# A nanobody against the RRM domain of ESRP2

The binder covers a patch of strands and neighbouring loops on an RRM domain of human epithelial splicing regulatory protein 2 (ESRP2). This surface mixes positively charged lysines and arginines with glycines, aromatic rings and a methionine.

Target sequence: VILRLRGLPFSAGPTDVLGFLGPECPVTGGTEGLLFVRHPDGRPTGDAFALFACEELAQAALRRHKGMLGKRYIELFRSTA

Starting nanobody (VHH): QVQLVETGGGLVQPGGSLRLSCTASGYTFSSYSMNWVRQAPGKGLEWLSGIEGSTGTTYYVDSVKGRFTISRDNAKNTLYLQMNSLQPDDTAVYFCAREAKDDGGGYLDYWGQGTQVTVSS

Modelled complex:
Amino acid sequence: VILRLRGLPFSAGPTDVLGFLGPECPVTGGTEGLLFVRHPDGRPTGDAFALFACEELAQAALRRHKGMLGKRYIELFRSTA
Amino acid sequence: QVQLVETGGGLVQPGGSLRLSCTASGYTFSSYSMNWVRQAPGKGLEWLSGIEGSTGTTYYVDSVKGRFTISRDNAKNTLYLQMNSLQPDDTAVYFCAREAKDDGGGYLDYWGQGTQVTVSS
């Protein structure tokens, strides 16, 4: 199951995303289950995709929708990307 | 120059109500989405509610839906949070915050100093 994260700080890295999700929402393969989206010029967009092993883990992660990471609220959506 | 000032906090008994106000200055208030965020003692920041400047569309975290109402008065440059059915878990410092434009959404660039809400018998 794939979720999209929107609104990430441009400085956010894989450990920041895993920390935001927390230990109850493990991403498949850890940092390797994350894909950060970039503009054509290489700049980050603030979007990332996260892979979850099952629907239960994805549901736990969706409870983080609008959770704060620093001074940003992060949105989570279901995705087929 | 951007200033946000919260008022209306205080001590209230469980089941009670409070209305928070946030007066904005130094920018075109009506063109920005505004948000309420709280921080309970020893806890992190919790986004509660947002309201769009142009459409007035409102959003809420599930835990406050039905109890809290966000509103704005663009003529008075003021943001409001009506809080009903307050419980001890609602005890926190409440901040109003402006949402930045053109930054992928979600970034809260200016914050007030906060107003304390305490729910206790």
């Amino acid at each position: 199951v794939i979720l999209r994260l929107r609104g990430l700080p441009f400085s956010a890295g894989p450990t920041d995303v895993l920390g935001f999700l927390g230990p109850e929402c493990p991403v498949t393969g850890g940092t390797e289950g994350l894909l950060f989206v970039r503009h054509p010029d290489g700049r980050p967009t603030g979007d990332a995709f996260a892979l979850f092993a099952c629907e239960e883990l994805a549901q736990a992660a969706l409870r983080r929708h609008k959770g704060m990471l620093g001074k940003r609220y992060i949105e989570l959506f279901r995705s087929t990307a | 120059q951007v200033q946000l000032v919260e008022t209306g906090g205080g001590l209230v008994q469980p089941g009670g109500s409070l209305r928070l106000s946030c007066t904005a200055s130094g920018y075109t208030f009506s063109s920005y989405s505004m948000n309420w965020v709280r921080q309970a003692p020893g806890k992190g920041l919790e986004w509660l509610s947002g309201i769009e400047g142009s459409t007035g569309t409102t959003y809420y975290v599930d835990s406050v839906k039905g109890r809290f109402t966000i509103s704005r008065d663009n003529a008075k440059n003021t943001l409001y949070l009506q809080m009903n059915s307050l419980q001890p878990d609602d005890t926190a410092v409440y901040f109003c915050a402006r949402e930045a434009k053109d930054d992928g959404g979600g970034y809260l660039d200016y914050w007030g100093q906060g107003t304390q809400v305490t729910v206790s018998s």

Nothing here comes from an assay: the structures and all effects on binding are a model's predictions. Residues are numbered sequentially along each chain, without an antibody numbering scheme. Mutations are always in the binder, and each variant is compared with the parent sequence, the best design up to that point.

## The CDR3 loop

Q: What do G106Y and L108D, both in CDR3, do to the starting design?

A: They give a predicted loss. A flexible glycine gains a ring and a hydrophobic leucine becomes an acid, but neither design can be placed reliably on the target, so contacts offer no explanation.

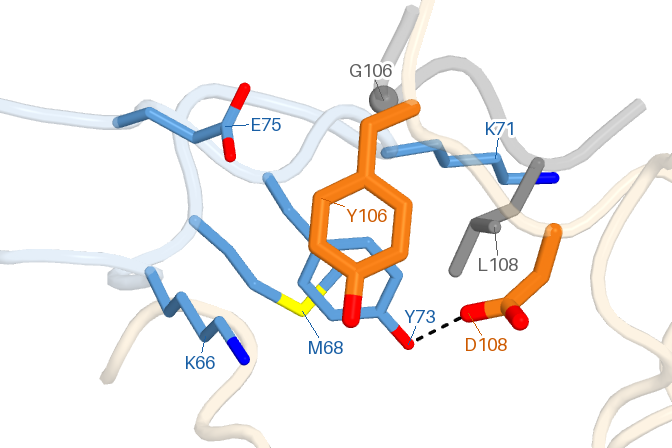
G106Y and L108D with target M68, K71 and Y73, with old side chains in gray, new ones in orange and target residues in blue. Each close-up shows one of several predicted models, with close polar atoms joined by dashes; the text goes by what most predictions agree on, which may be fewer bonds.

Q: How does the combination D103E, Y107G and L108E fare?

A: The result is a predicted loss. CDR3 gives up two large hydrophobic side chains and becomes more acidic. Its placement remains uncertain, and so does the cause.

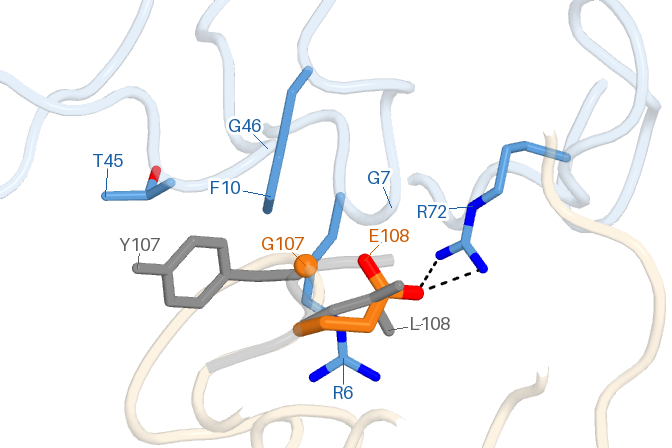
L108E and Y107G with target R6, F10 and R72, the old binder overlaid on the new pose.

Q: What follows from G104S alone?

A: Predicted binding is essentially unchanged. A small hydroxyl side chain in the middle of CDR3 leaves the binder without a settled position, and the parent sequence stays.

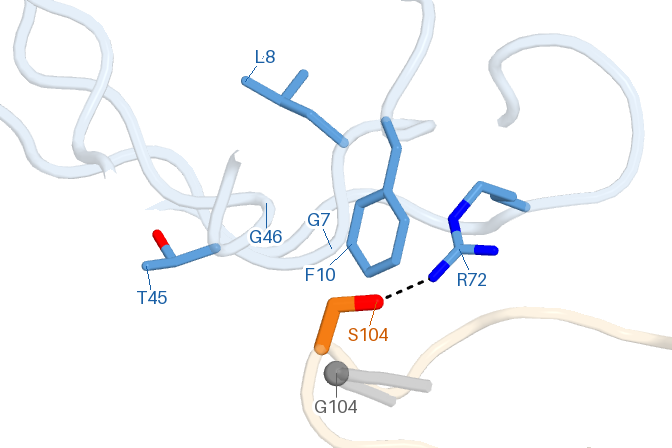
G104S with target G7, F10 and R72.

Q: What if CDR3 takes a pair of isoleucines, G106I and Y107I?

A: This is a predicted loss. Branched side chains may restrict the loop's shape, but there is no dependable complex in which to check that idea.

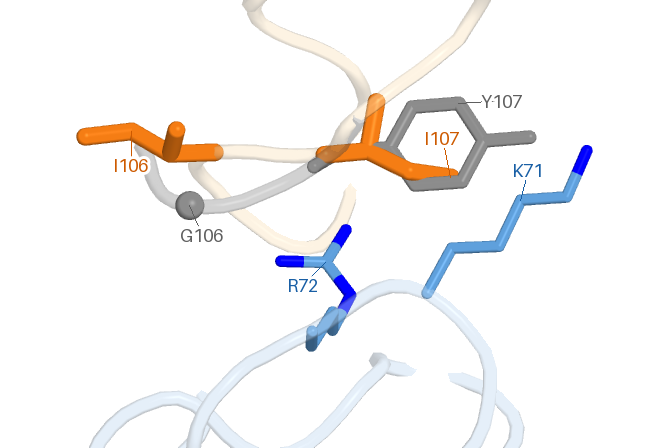
G106I and Y107I with target K71 and R72, the old binder overlaid on the new pose.

## CDR2 and the middle of CDR3

Q: What happens with Y59E in CDR2 and G104Y in CDR3?

A: They bring a large predicted gain, and this variant becomes the parent sequence. The binder now adopts a defined pose. E59 forms a salt bridge with target K66, rests against it and hydrogen-bonds to target H65. Y104 lies against target G7, F10 and R72.

Both changes make chemical sense: an acid complements lysine, and a flat ring can cover glycine while meeting aromatic and arginine side chains. This variant cannot divide the credit between them.

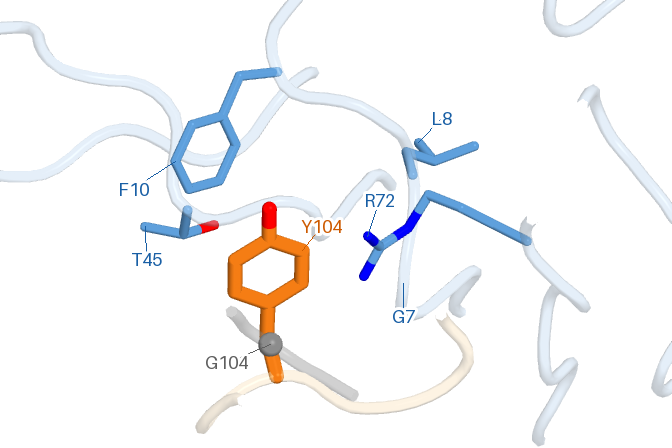
G104Y with target G7, F10 and R72.

Q: How do Y104I, G105A and Y107F affect this parent sequence?

A: A large predicted loss follows, and the pose becomes uncertain. In the parent sequence, Y104 meets target F10, the G105 backbone hydrogen-bonds to target R72, and Y107 leans on target K71 and R72. Any of these could be disturbed.

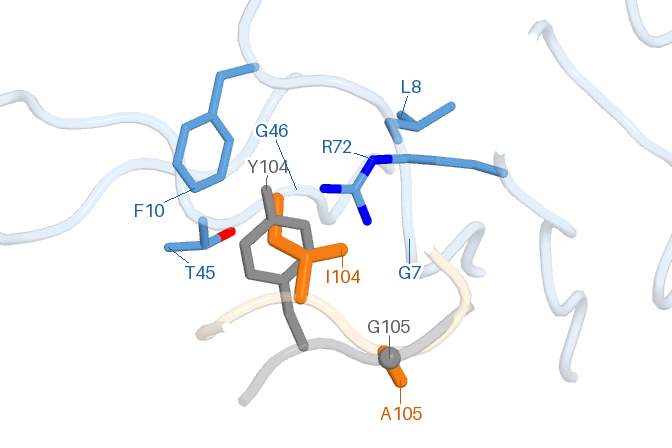
Y104I and G105A with target G7, F10 and R72.

Q: What about Y104W with G105K?

A: The predicted loss is large, with no reliable placement. Tryptophan is still aromatic but may be too bulky for the tyrosine's site. Alternatively, lysine may be unwelcome where the glycine backbone bonds to positively charged target R72.

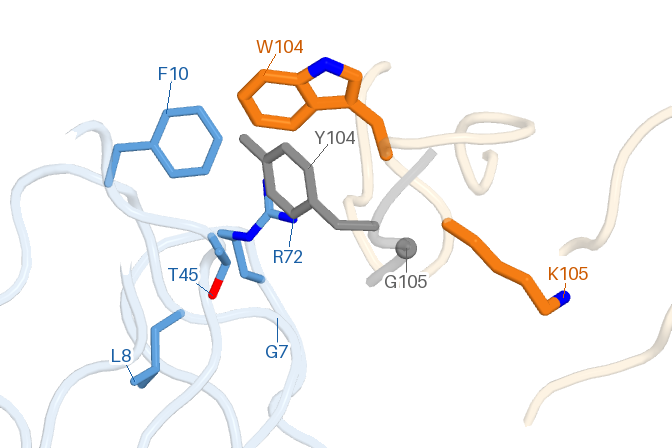
Y104W and G105K with target F10 and R72, the variant overlaid on the earlier design's pose.

Q: What is the effect of N35G in CDR1 together with E59I and Y104V?

A: They produce a predicted loss. The variant drops the side chain that grazes target Y73, the acid paired with target K66 and the ring beside target F10. No clear pose remains, and the effects cannot be separated.

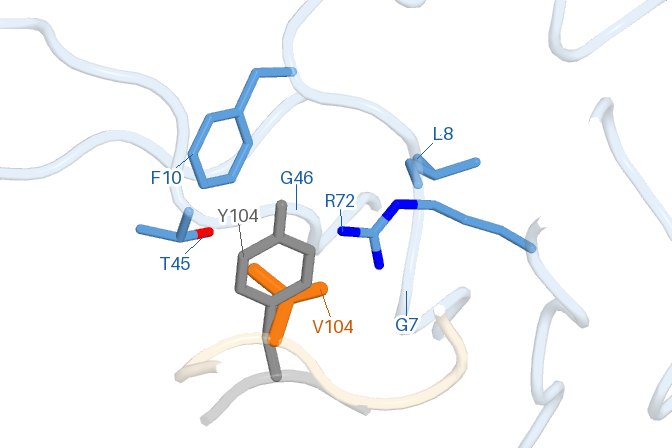
Y104V with target G7, F10 and R72.

Q: How does the binder respond to Y104A and Y107E?

A: It shows a predicted loss. A104 only brushes target R6, G7 and R72. E107 stays against target R72 and adds a salt bridge to it, but lacks the tyrosine's contact with target K71. The new charge pair apparently does not make up for the missing rings.

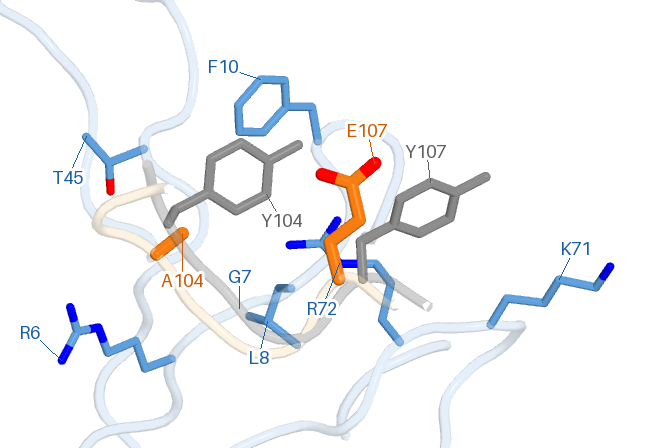
Y104A and Y107E with target G7, K71 and R72.

Q: What comes of Y104R, G106S and Y107F?

A: A large predicted loss results, leaving no trustworthy pose. Arginine puts positive charge at a site bordered by target R72. Serine replaces a glycine whose backbone hydrogen-bonds to that of target Y73, and the ring beside target K71 loses its hydroxyl. Repulsion and a distorted loop are both possible causes.

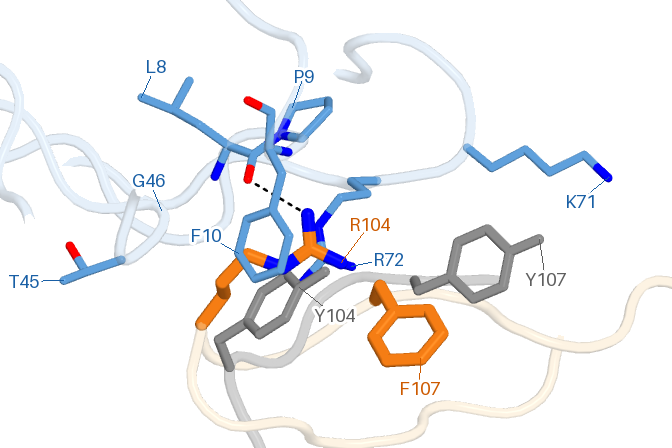
Y104R and Y107F with target F10, K71 and R72.

## Around target Y73 and F10

Q: What does the single CDR3 mutation E99D do?

A: It causes a predicted loss. Like glutamate, aspartate touches target Y73 and hydrogen-bonds to it, but binder Y104 no longer rests on target R72. The shorter acid may keep its bond by shifting the loop.

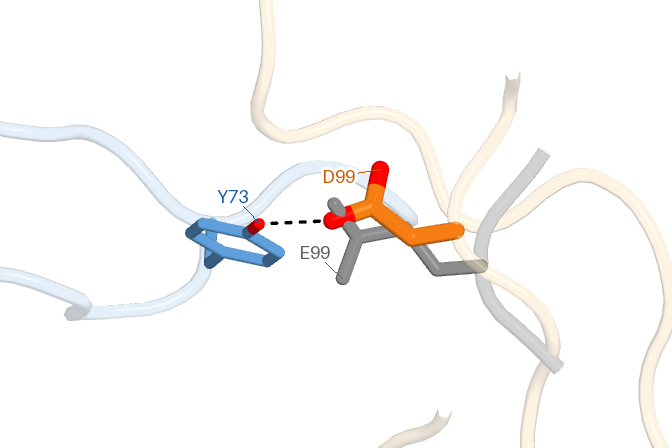
E99D with target Y73.

Q: How do S30N, E59Y and Y104G fare together?

A: They give a large predicted loss, and the binder's position is again unresolved. S30 in CDR1 has no lasting target contact. The other mutations restore the starting residues, so the likelier cause is removal of the salt bridge to target K66, the ring against target F10, or both.

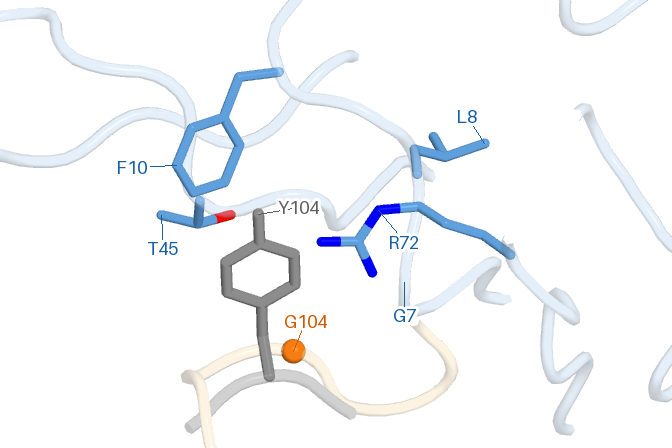
Y104G with target G7, F10 and R72.

Q: What happens with L108S alone?

A: This mutation brings a large predicted loss. In the parent sequence, L108 presses against target Y73 while its backbone hydrogen-bonds to the backbone of target K71. Serine could in principle make the same bond, yet no firm pose survives. The hydrophobic side chain probably holds this stretch of CDR3 in place.

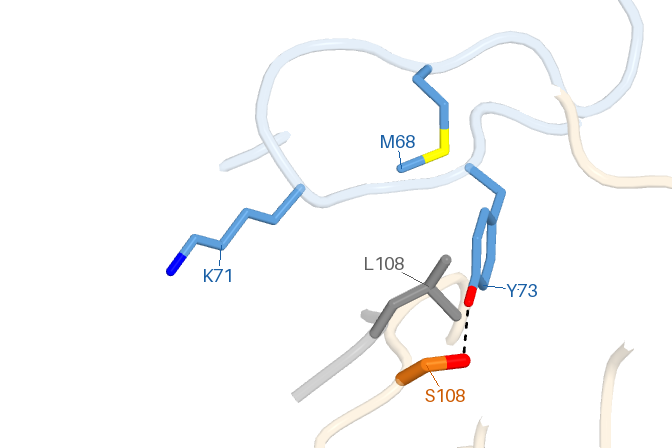
L108S with target M68, K71 and Y73.

Q: What happens with N35F alone?

A: It yields a predicted gain and joins the parent sequence. Asparagine in this CDR1 position scarcely reaches target Y73, whereas phenylalanine sits against it, plausibly giving that ring a better nonpolar partner. Elsewhere, binder Y104 gains contact with target L8, and binder E59 loses its close packing with target K66.

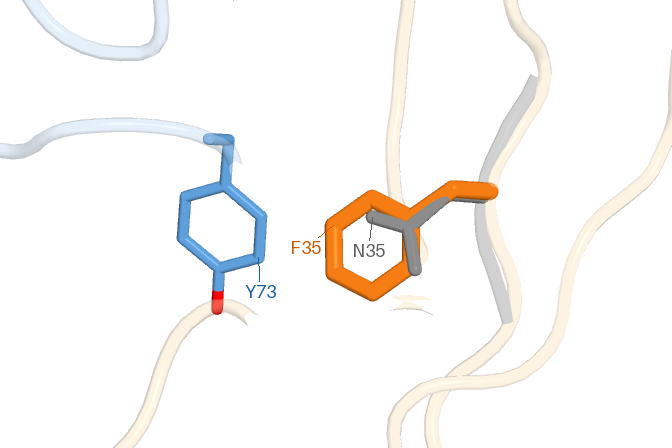
N35F with target Y73.

Q: With F35 in place, what does Y104D do?

A: The outcome is a large predicted loss. Y104 now nestles among target G7, L8, F10, G46 and R72, hydrogen-bonding to the L8 backbone and to R72. Aspartate merely skims target F10 and T45. Even beside an arginine, negative charge seems a poor substitute for the ring's reach and surface.

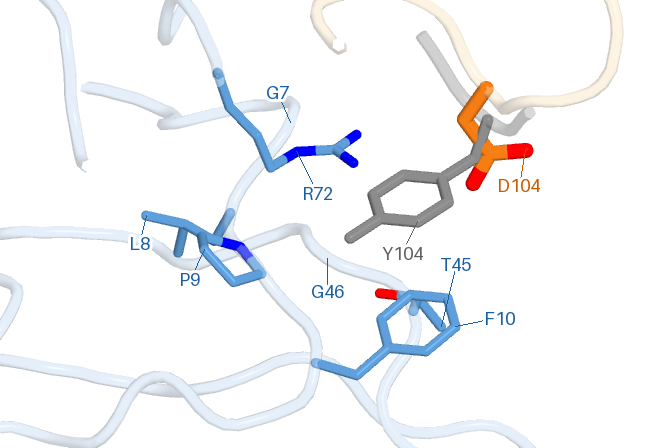
Y104D with target F10, T45 and R72.

Q: What is the result of F35Y, E99D and G105R?

A: It is a large predicted loss, without a credible pose. F35 and E99 both contact target Y73 in the parent sequence, and G105 bonds to target R72. E99D is unfavourable alone in the earlier variant, while the added hydroxyl or the bulky, positive arginine may cost more.

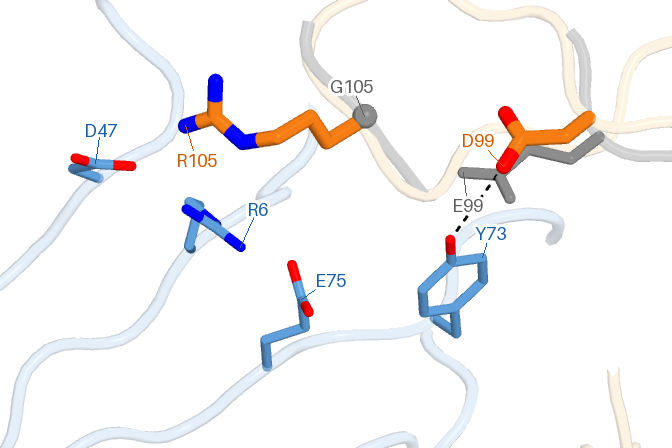
G105R and E99D with target R6, D47, Y73 and E75.

Q: How does Y104P with G105N turn out?

A: The pair leads to a large predicted loss. Proline makes only glancing contact with target R6 and E75. N105 lies against target G7, but the backbone bond to target R72 is gone. Both mutations restrict the backbone, so a reshaped loop may compound the loss of the tyrosine.

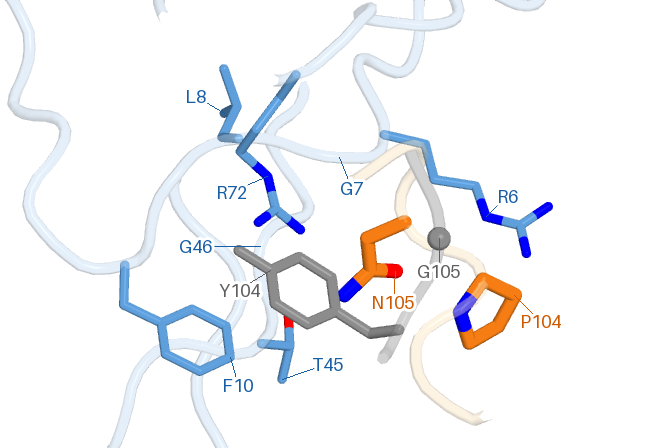
Y104P and G105N with target R6, G7 and R72.

Q: What does Y104G do by itself?

A: It gives a large predicted loss. The tyrosine's packing and hydrogen bonds disappear, leaving a faint touch on target R6. This single reversal shows that the modelled interface depends on Y104 even with E59 and F35 present.

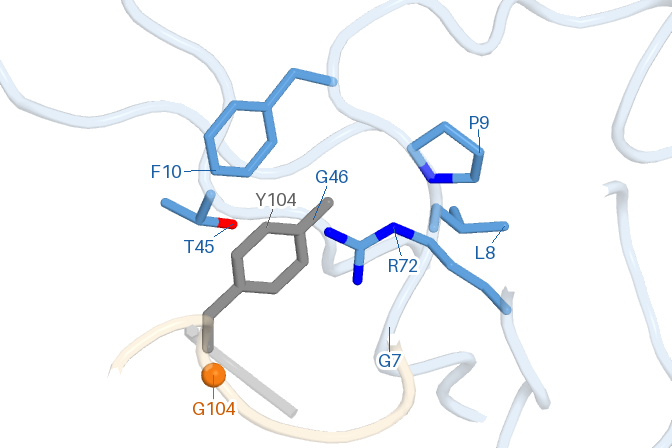
Y104G with target L8, F10 and R72.

## CDR1 and CDR2

Q: What do S33D in CDR1 and E52K and G53A in CDR2 do together?

A: They deliver a predicted gain, and all three are carried forward. None of these positions touches the target consistently, before or after, so their own contacts do not explain it. Binder Y104 gains a backbone hydrogen bond to target R6, which may reflect an indirect adjustment of the loops.

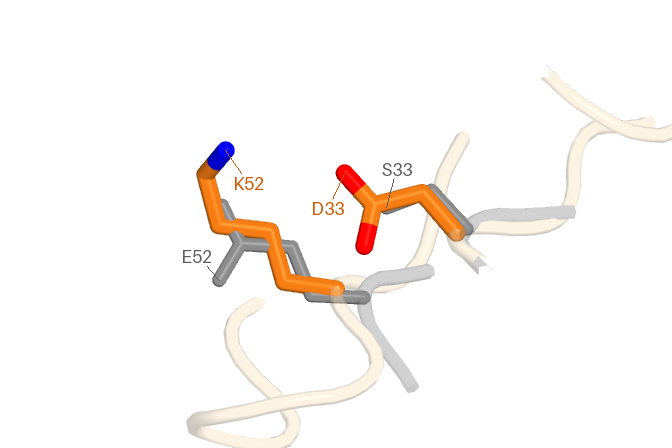
S33D and E52K, with no target residue near enough to be drawn.

## The whole interface

This last variant is the best overall, a large predicted gain over the start, with an interface modelled at moderate confidence. It carries S33D, N35F, E52K, G53A, Y59E and G104Y.

Final sequence: QVQLVETGGGLVQPGGSLRLSCTASGYTFSSYDMFWVRQAPGKGLEWLSGIKASTGTTEYVDSVKGRFTISRDNAKNTLYLQMNSLQPDDTAVYFCAREAKDDYGGYLDYWGQGTQVTVSS

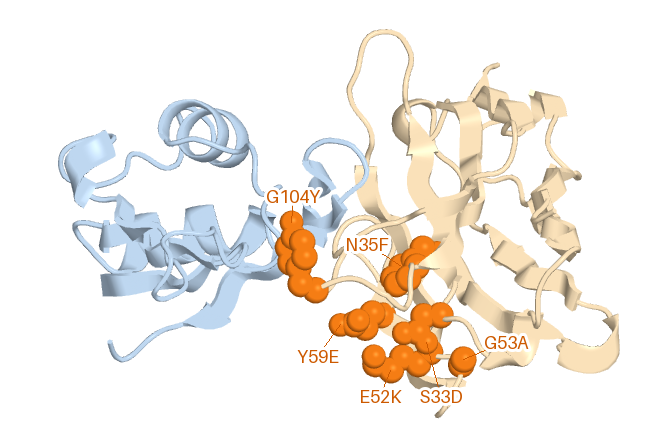
The final complex, with the target in pale blue, the binder in pale orange and side chains that differ from the start as orange spheres.

The predictions favor tyrosine at binder position 104, where it fits among target G7, L8, F10, G46 and R72 and hydrogen-bonds to the L8 backbone. Around target Y73, they favor phenylalanine at 35, hydrophobic leucine at 108 and glutamate over the shorter aspartate at 99. The binder's framework residues L45, W47 and W111 cover target M68, although no variant tests them.

The favored CDR3 also holds on through its backbone, with G105, G106 and L108 bonding to target R72, Y73 and K71 respectively, while Y107 lies along target K71 and R72. Binder acids meet the positive surface, E59 pairing with target K66 and D103 with target R72, though neither contribution is isolated.

The predictions argue most clearly against glycine or aspartate at 104, serine at 108 and a shorter acid at 99. They also lean toward keeping G105, G106 and Y107 and avoiding the other replacements tried at 104, although that evidence comes from combined mutations.